Scientist: How does a nanobody grip a site that mixes exposed rings, charged strands and glycine-rich loops with little but backbone to offer? The target is a MoaD/ThiS family protein from Sphingobacterium.

Target: MKIKVRAFGPLLDVMESEFFVEASDTKALVDVLIQQFPGMADRKIAVAVNGKITNTLVKLQDQDTVALLPPYSGG

Starting nanobody: QVQLVETGGGLVQAGGSLRLSCAASGNIYRILIMGWYRQAPGKQRELVAAIIDGGGTFYADSVQGRFTISRDNAKNAVYLQMNSLTPEDTAVYFCNAIVVKPSDLRDLDEYWGQGTQVTVSS

Structure prediction before any mutation:
Amino acid sequence: MKIKVRAFGPLLDVMESEFFVEASDTKALVDVLIQQFPGMADRKIAVAVNGKITNTLVKLQDQDTVALLPPYSGG
Amino acid sequence: QVQLVETGGGLVQAGGSLRLSCAASGNIYRILIMGWYRQAPGKQRELVAAIIDGGGTFYADSVQGRFTISRDNAKNAVYLQMNSLTPEDTAVYFCNAIVVKPSDLRDLDEYWGQGTQVTVSS
Repeated sequence: MKIKVRAFGPLLDVMESEFFVEASDTKALVDVLIQQFPGMADRKIAVAVNGKITNTLVKLQDQDTVALLPPYSGG
Repeated sequence: QVQLVETGGGLVQAGGSLRLSCAASGNIYRILIMGWYRQAPGKQRELVAAIIDGGGTFYADSVQGRFTISRDNAKNAVYLQMNSLTPEDTAVYFCNAIVVKPSDLRDLDEYWGQGTQVTVSS
């Protein structure tokens, strides 16, 4: 699955604002991003799929957009 | 379009407090994250505090324990309570939001307020 990634905030120090990644789910996507962008490994991020924040594994489809949001502690 | 309106800045003595407010208005389906950045003269803009959809929060190390962010979902507004202010907190504070538009839920836009000056005198 070819997924559009949008990065925001301090993540722009370590990656582009928009690019594409091959991933079948949100866990695989994060694992690929850590490999491609080592500066991400020590960061907490929020993940949103198609405009909705998710805390669980979500299967991804072609045309999905995954947003990576600033690091934070839990709410 | 979406607009962010900030209020609450000003001049305060060291040790004092201020409360910043920011309200988002316009064509909004969802706000994924909303918060505050600051920029002091000659420095890069830095993230200070943020709150995500669902309630999780972030604070920069330099403000942890002194600043509190909160959100009023009915008003699409966030508030920053700034306590125990020091001269190092002097900056322009910008409200920021990442917004999902109703026209395409996959399309995310970033909006900034015009900034409000906070000056902390020694």

Colleague: It has to match each patch's chemistry while keeping its own loops in shape. All structures and binding changes here are computed, from a model's assessment of each interface, and none is measured. Numbering is sequential along each chain, not an antibody scheme. Each trial is compared with the parent, the best design so far.

Scientist: What happens with I33P/R106Q, in CDR1 and CDR3?

Colleague: The modelled interaction gets weaker. Binder I33 originally rests on target P70, and binder R106 on target N50 and T65, but the variant cannot be placed reliably. Proline restricts the backbone and glutamine removes a charge, so either could be responsible. The parent stays.

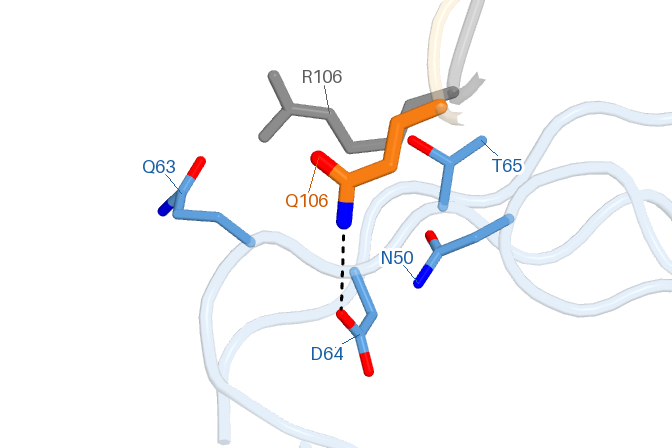
R106Q near target N50, Q63, D64 and T65, with the old side chain gray, the new one orange and target residues blue. Here and below, any dashes link polar atoms that lie close in one sampled model; the text follows the consensus of the predictions, so the two can differ.

Scientist: And R106V/D107Y, both in CDR3?

Colleague: The modelled interaction is far weaker, and the docking uncertain. Besides replacing R106, this removes binder D107, which grazes target R6. Two charged side chains become largely hydrophobic, plausibly a poor match for this polar patch.

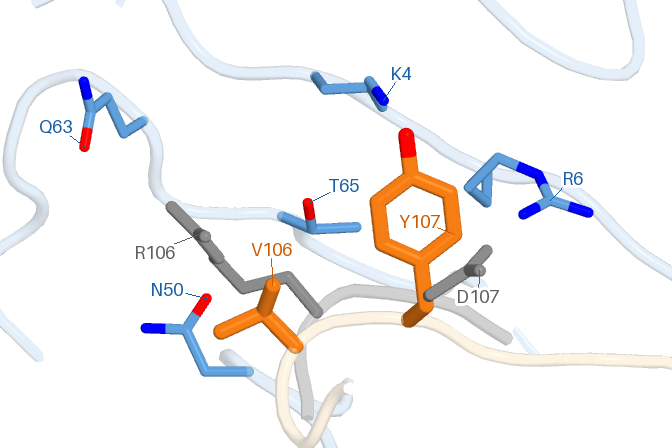
R106V/D107Y laid onto the parent's pose, near target K4, R6, N50, Q63 and T65.

Scientist: What about L105I, next door?

Colleague: The modelled interaction is essentially unchanged. The leucine only brushes target N50 and G51, while isoleucine sits against N50 and forms a backbone hydrogen bond with G51. The closer contact brings no evident benefit, and the swap is not kept.

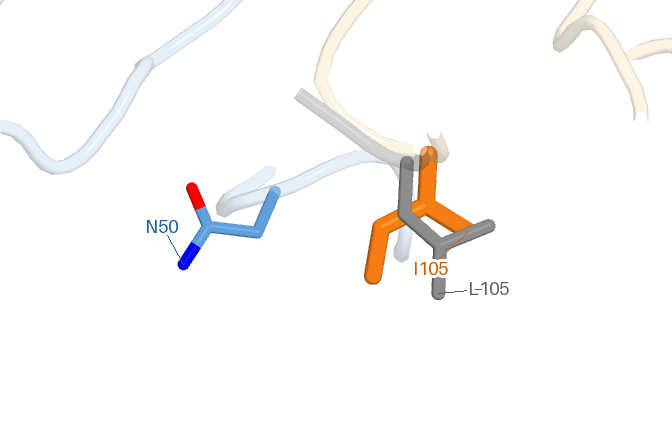
L105I beside target N50.

Scientist: How does I52T in CDR2 fare?

Colleague: It strengthens the modelled interaction and becomes the parent. Isoleucine lies against target Y72; threonine keeps that contact and adds target I53. The smaller side chain may let the surfaces settle closer.

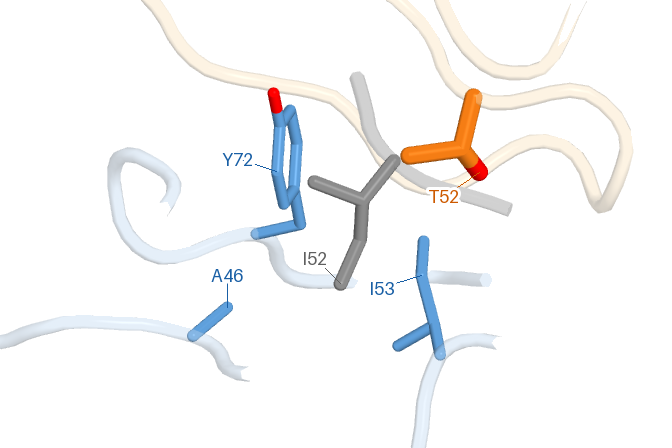
I52T among target A46, I53 and Y72.

Scientist: Suppose we pair R30G in CDR1 with T52I.

Colleague: Then the modelled interaction weakens sharply. Binder R30's hydrogen bond to the target G51 backbone goes, position 52 loses target I53, and binder I33 leaves target L69. Undoing the previous gain probably contributes, and glycine may loosen CDR1.

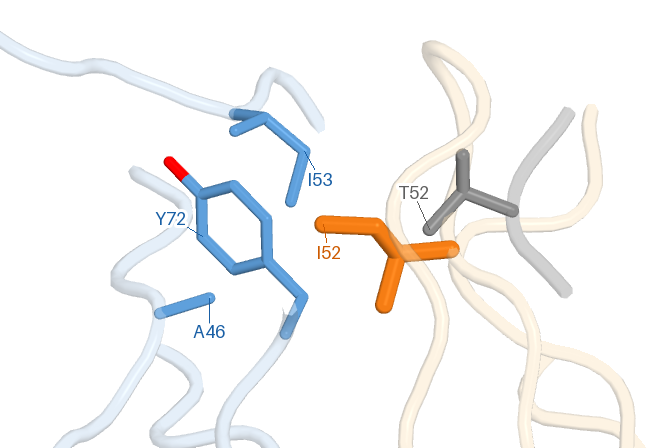
T52I near target A46, I53 and Y72.

Scientist: And R30Y/T52S at those same positions?

Colleague: The modelled interaction holds about level, so the parent stays. Tyrosine also gives up the G51 hydrogen bond, suggesting that bond is dispensable. Serine keeps only target Y72. Elsewhere, binder I98 gains target P70 as binder L47 loses it, and binder L108 gains target A67, so gains may offset losses.

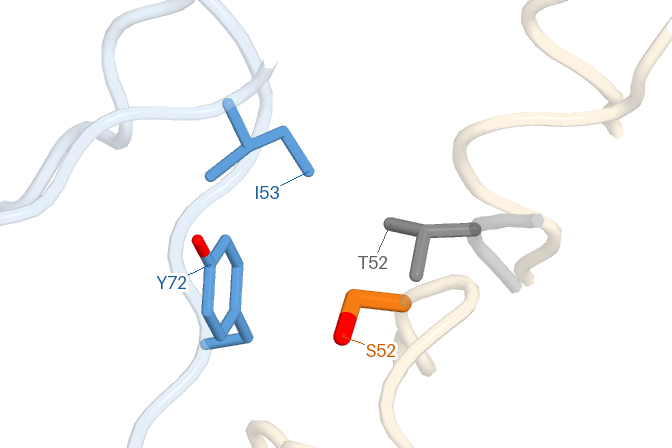
T52S beside target I53 and Y72.

Scientist: What does I98L/K101S do in CDR3?

Colleague: The modelled interaction gets stronger, and both swaps carry forward. Position 98 meets target F8 before and after, while neither residue at 101 holds a steady contact. Leucine may fit the ring better, but the contacts don't explain the gain, and neither swap can take sole credit.

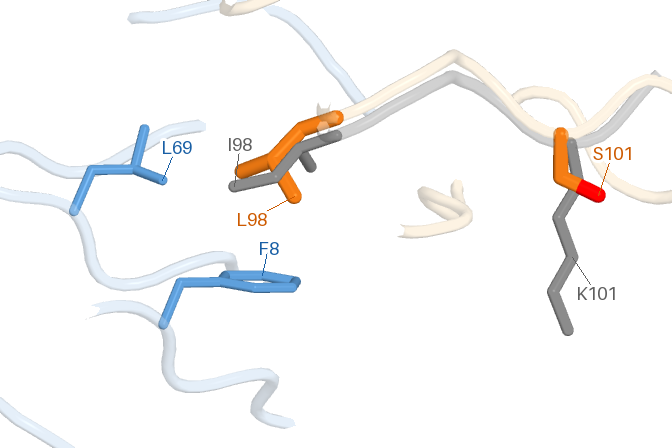
I98L/K101S, with target F8 and L69.

Scientist: How about R106Y/D107N?

Colleague: That leaves a much weaker modelled interaction, with no dependable placement. In this parent, binder R106 touches target N50, hydrogen-bonds to the Q63 backbone and forms a salt bridge with D64. Binder D107 bridges to target K4 and R6. Neutral replacements cannot make those charge pairs, which may explain the drop.

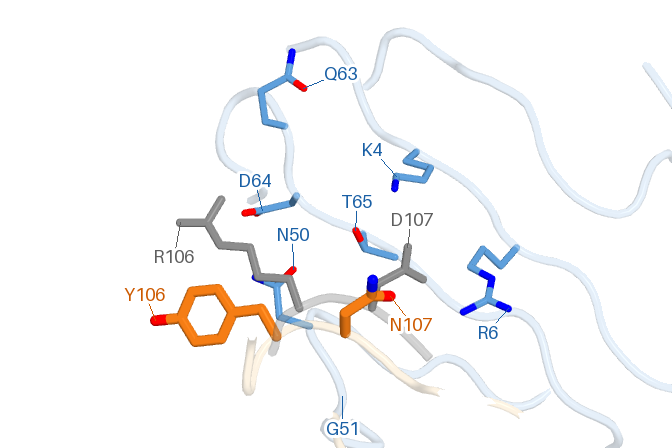
R106Y/D107N near target K4, R6, N50, Q63 and D64.

Scientist: What comes of L32K alone, in CDR1?

Colleague: The modelled interaction weakens greatly. Leucine covers target G51 and I53, whereas lysine merely skims G51, and binder R30 loses its hydrogen bond too. A charged side chain seems ill suited to this nonpolar patch.

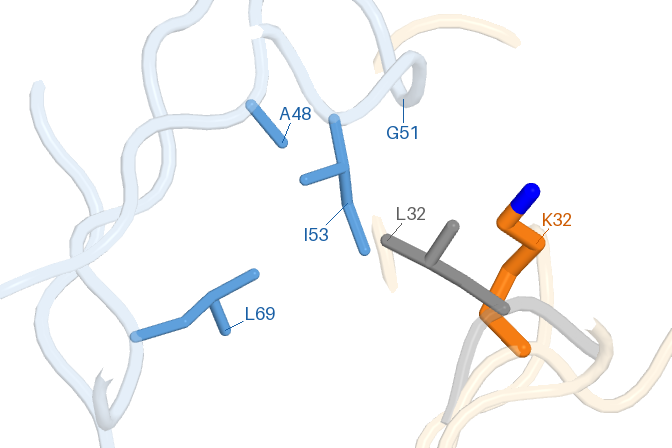
L32K near target A48, G51, I53 and L69.

Scientist: And L105Y, back in CDR3?

Colleague: There is no real change in the modelled interaction, and the parent stays. Both side chains just graze target N50. Binder R106 gains contact with target Q63, while binder A50 loses target Y72. Position 105 looks peripheral enough to accommodate a ring.

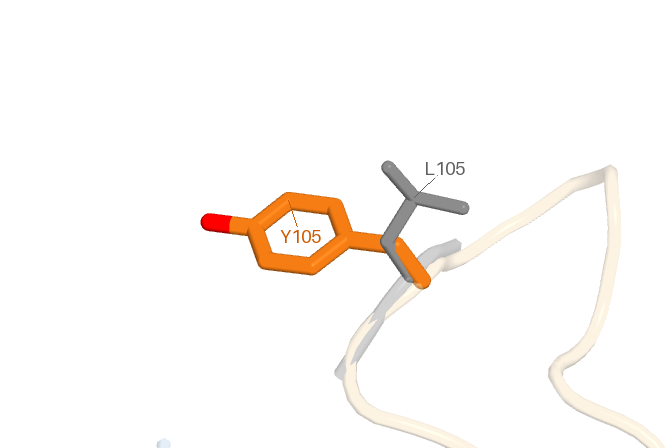
L105Y, with no target residue close enough to be drawn.

Scientist: What if we combine L32S/T52M?

Colleague: We get a far weaker modelled interaction and an uncertain arrangement. In the parent both residues touch target I53, with L32 also on G51 and T52 on Y72. Serine removes nonpolar surface and methionine adds length, so either could spoil the fit.

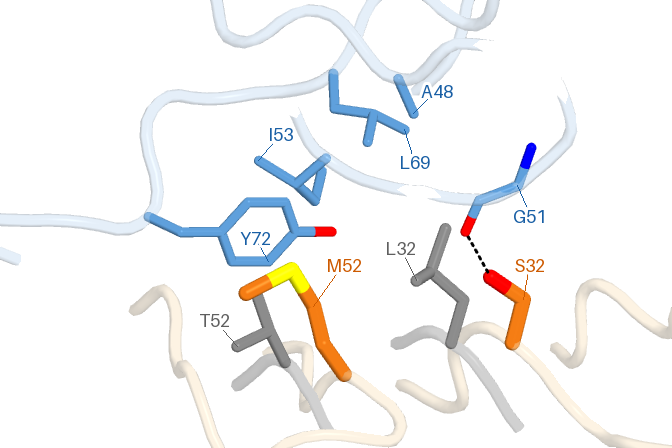
L32S/T52M around target G51, I53, L69 and Y72.

Scientist: What about L98S by itself?

Colleague: The modelled interaction becomes much weaker. The parent's leucine lies against target F8, but with serine the complex has no trustworthy placement. Since isoleucine and leucine both make that contact, the ring appears to need a sizeable hydrophobic partner.

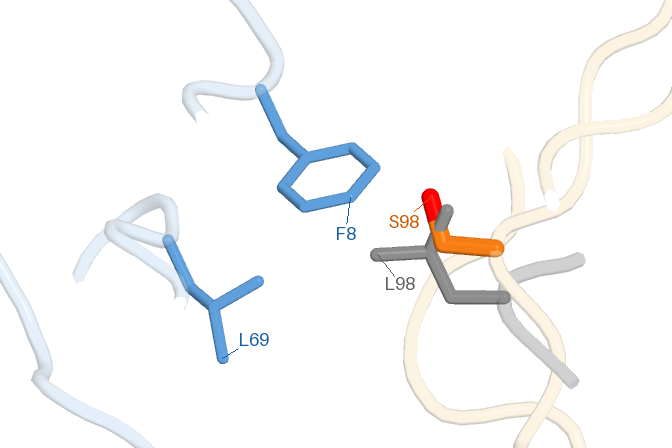
L98S near target F8 and L69.

Scientist: How does T52N/D107E turn out?

Colleague: Weaker, for the modelled interaction. Asparagine still meets target I53 and Y72, and glutamate still bridges to target K4 and R6. Binder A50 loses Y72, but otherwise the contacts explain little. Preserving charge and partners may not preserve the geometry.

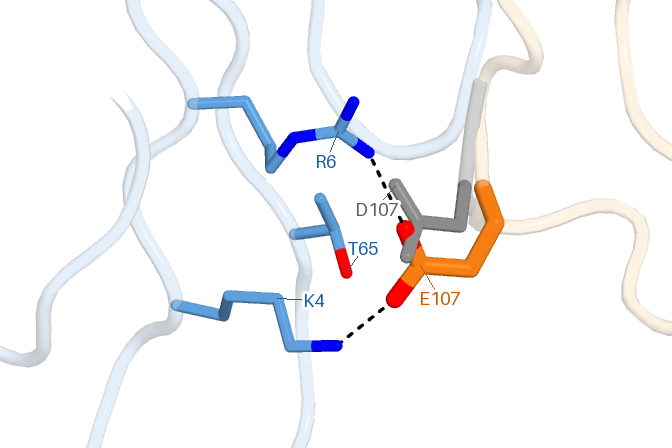
D107E near target K4, R6 and T65.

Scientist: And R106S on its own?

Colleague: The modelled interaction drops steeply. Serine still touches target N50 but loses the Q63 hydrogen bond and the D64 salt bridge. This isolates the arginine and suggests its reach and charge matter, consistent with every other replacement there.

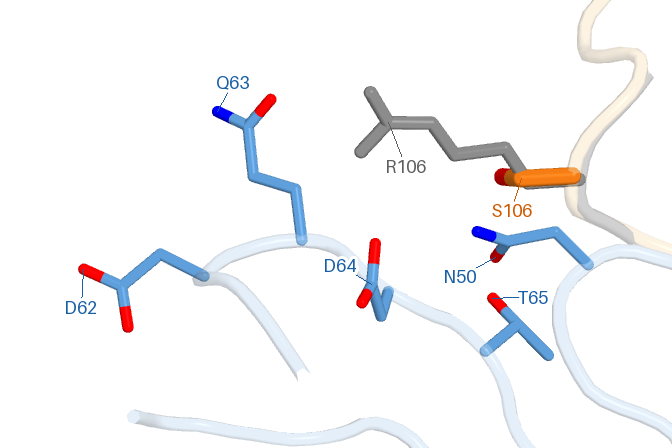
R106S near target N50, Q63, D64 and T65.

Scientist: What happens with F58G/L105Y, in CDR2 and CDR3?

Colleague: The modelled interaction grows stronger, making this the parent. Phenylalanine lies across target P70, P71 and Y72; glycine only brushes the latter two, and Y105 stays peripheral. Binder I33 shifts from target Y72 to P70, binder Y37 from G9 to P10, and binder L47 from P10 to P71. L105Y alone makes no real difference, so removing the ring probably allows better seating, though the swaps could cooperate.

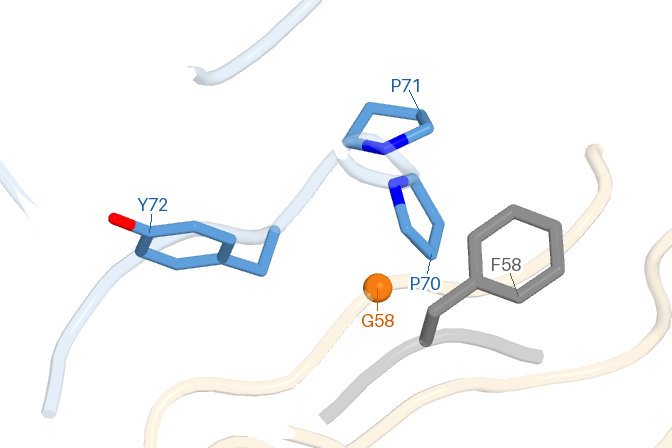
F58G beside target P70, P71 and Y72.

Scientist: And L32G/Y105R?

Colleague: The modelled interaction is weakened severely, and its geometry is doubtful. Glycine removes the side chain that meets target I53, while arginine replaces a tyrosine that only skims target N50 and G51. Earlier trials point toward position 32, but arginine at 105 is untested alone.

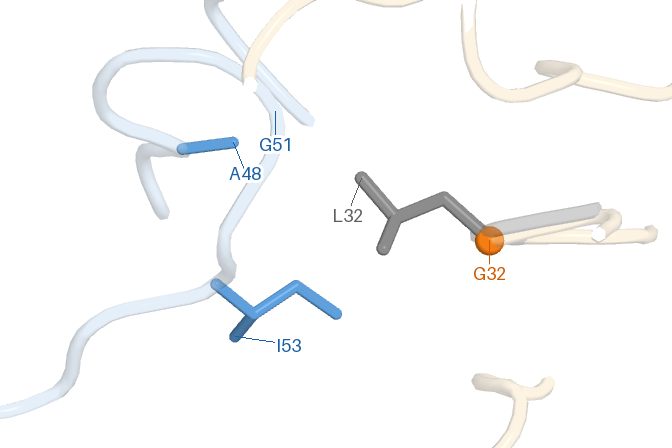
L32G laid onto the parent's pose, near target A48, G51 and I53.

Scientist: What about G56A/D107M, in CDR2 and CDR3?

Colleague: This gives a far weaker modelled interaction, with no settled docking. Binder G56 skirts the target's tail, Y72 to G75, where a methyl group might intrude. Binder D107 pairs with target K4 and R6, despite the like charge of target E18 nearby, and methionine cannot form those bridges. Either swap could be costly.

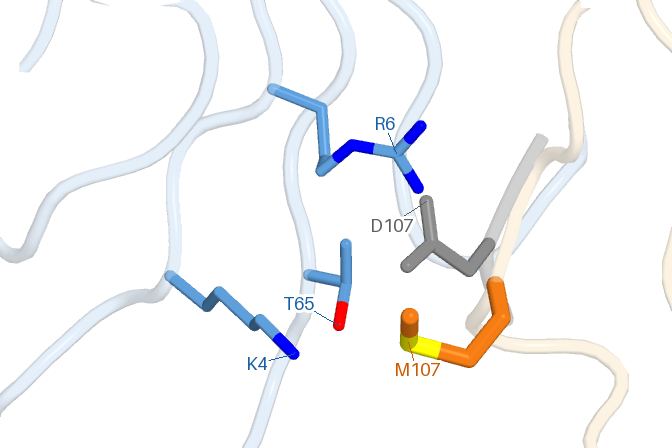
D107M near target K4, R6 and T65.

Scientist: Which design comes out best overall?

Colleague: The one carrying I52T/F58G/I98L/K101S/L105Y. Its modelled interaction is far stronger than the starting design's, and its interface is predicted with confidence.

Final nanobody: QVQLVETGGGLVQAGGSLRLSCAASGNIYRILIMGWYRQAPGKQRELVAAITDGGGTGYADSVQGRFTISRDNAKNAVYLQMNSLTPEDTAVYFCNALVVSPSDYRDLDEYWGQGTQVTVSS

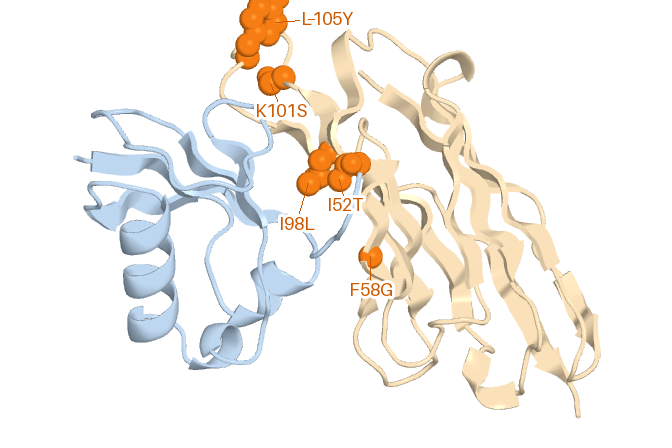
The final complex, with the target pale blue, the binder pale orange and side chains that differ from the start as orange spheres.

Scientist: So what does this target want from a binder?

Colleague: The predictions favor hydrophobic side chains on its nonpolar patches: binder L32 against target I53, and L98 against target F8, joined there by binder L108. On the polar side they favor binder R106 reaching toward target N50 and Q63, and probably D107 facing K4 and R6, although 107 is never changed alone.

Near target P70 to Y72, they favor modest bulk, with threonine at binder 52 and glycine at 58. Binder I33, L47 and A50 cover the prolines there, while binder T57 hydrogen-bonds through its backbone to target S73. Position 105 tolerates several bulky, uncharged residues.

The swaps to avoid, by these predictions, put charge at 32, shrink 98 to a small polar residue or remove the arginine at 106. Shrinking 32 or neutralizing 107 also looks risky, though that evidence comes only from paired swaps.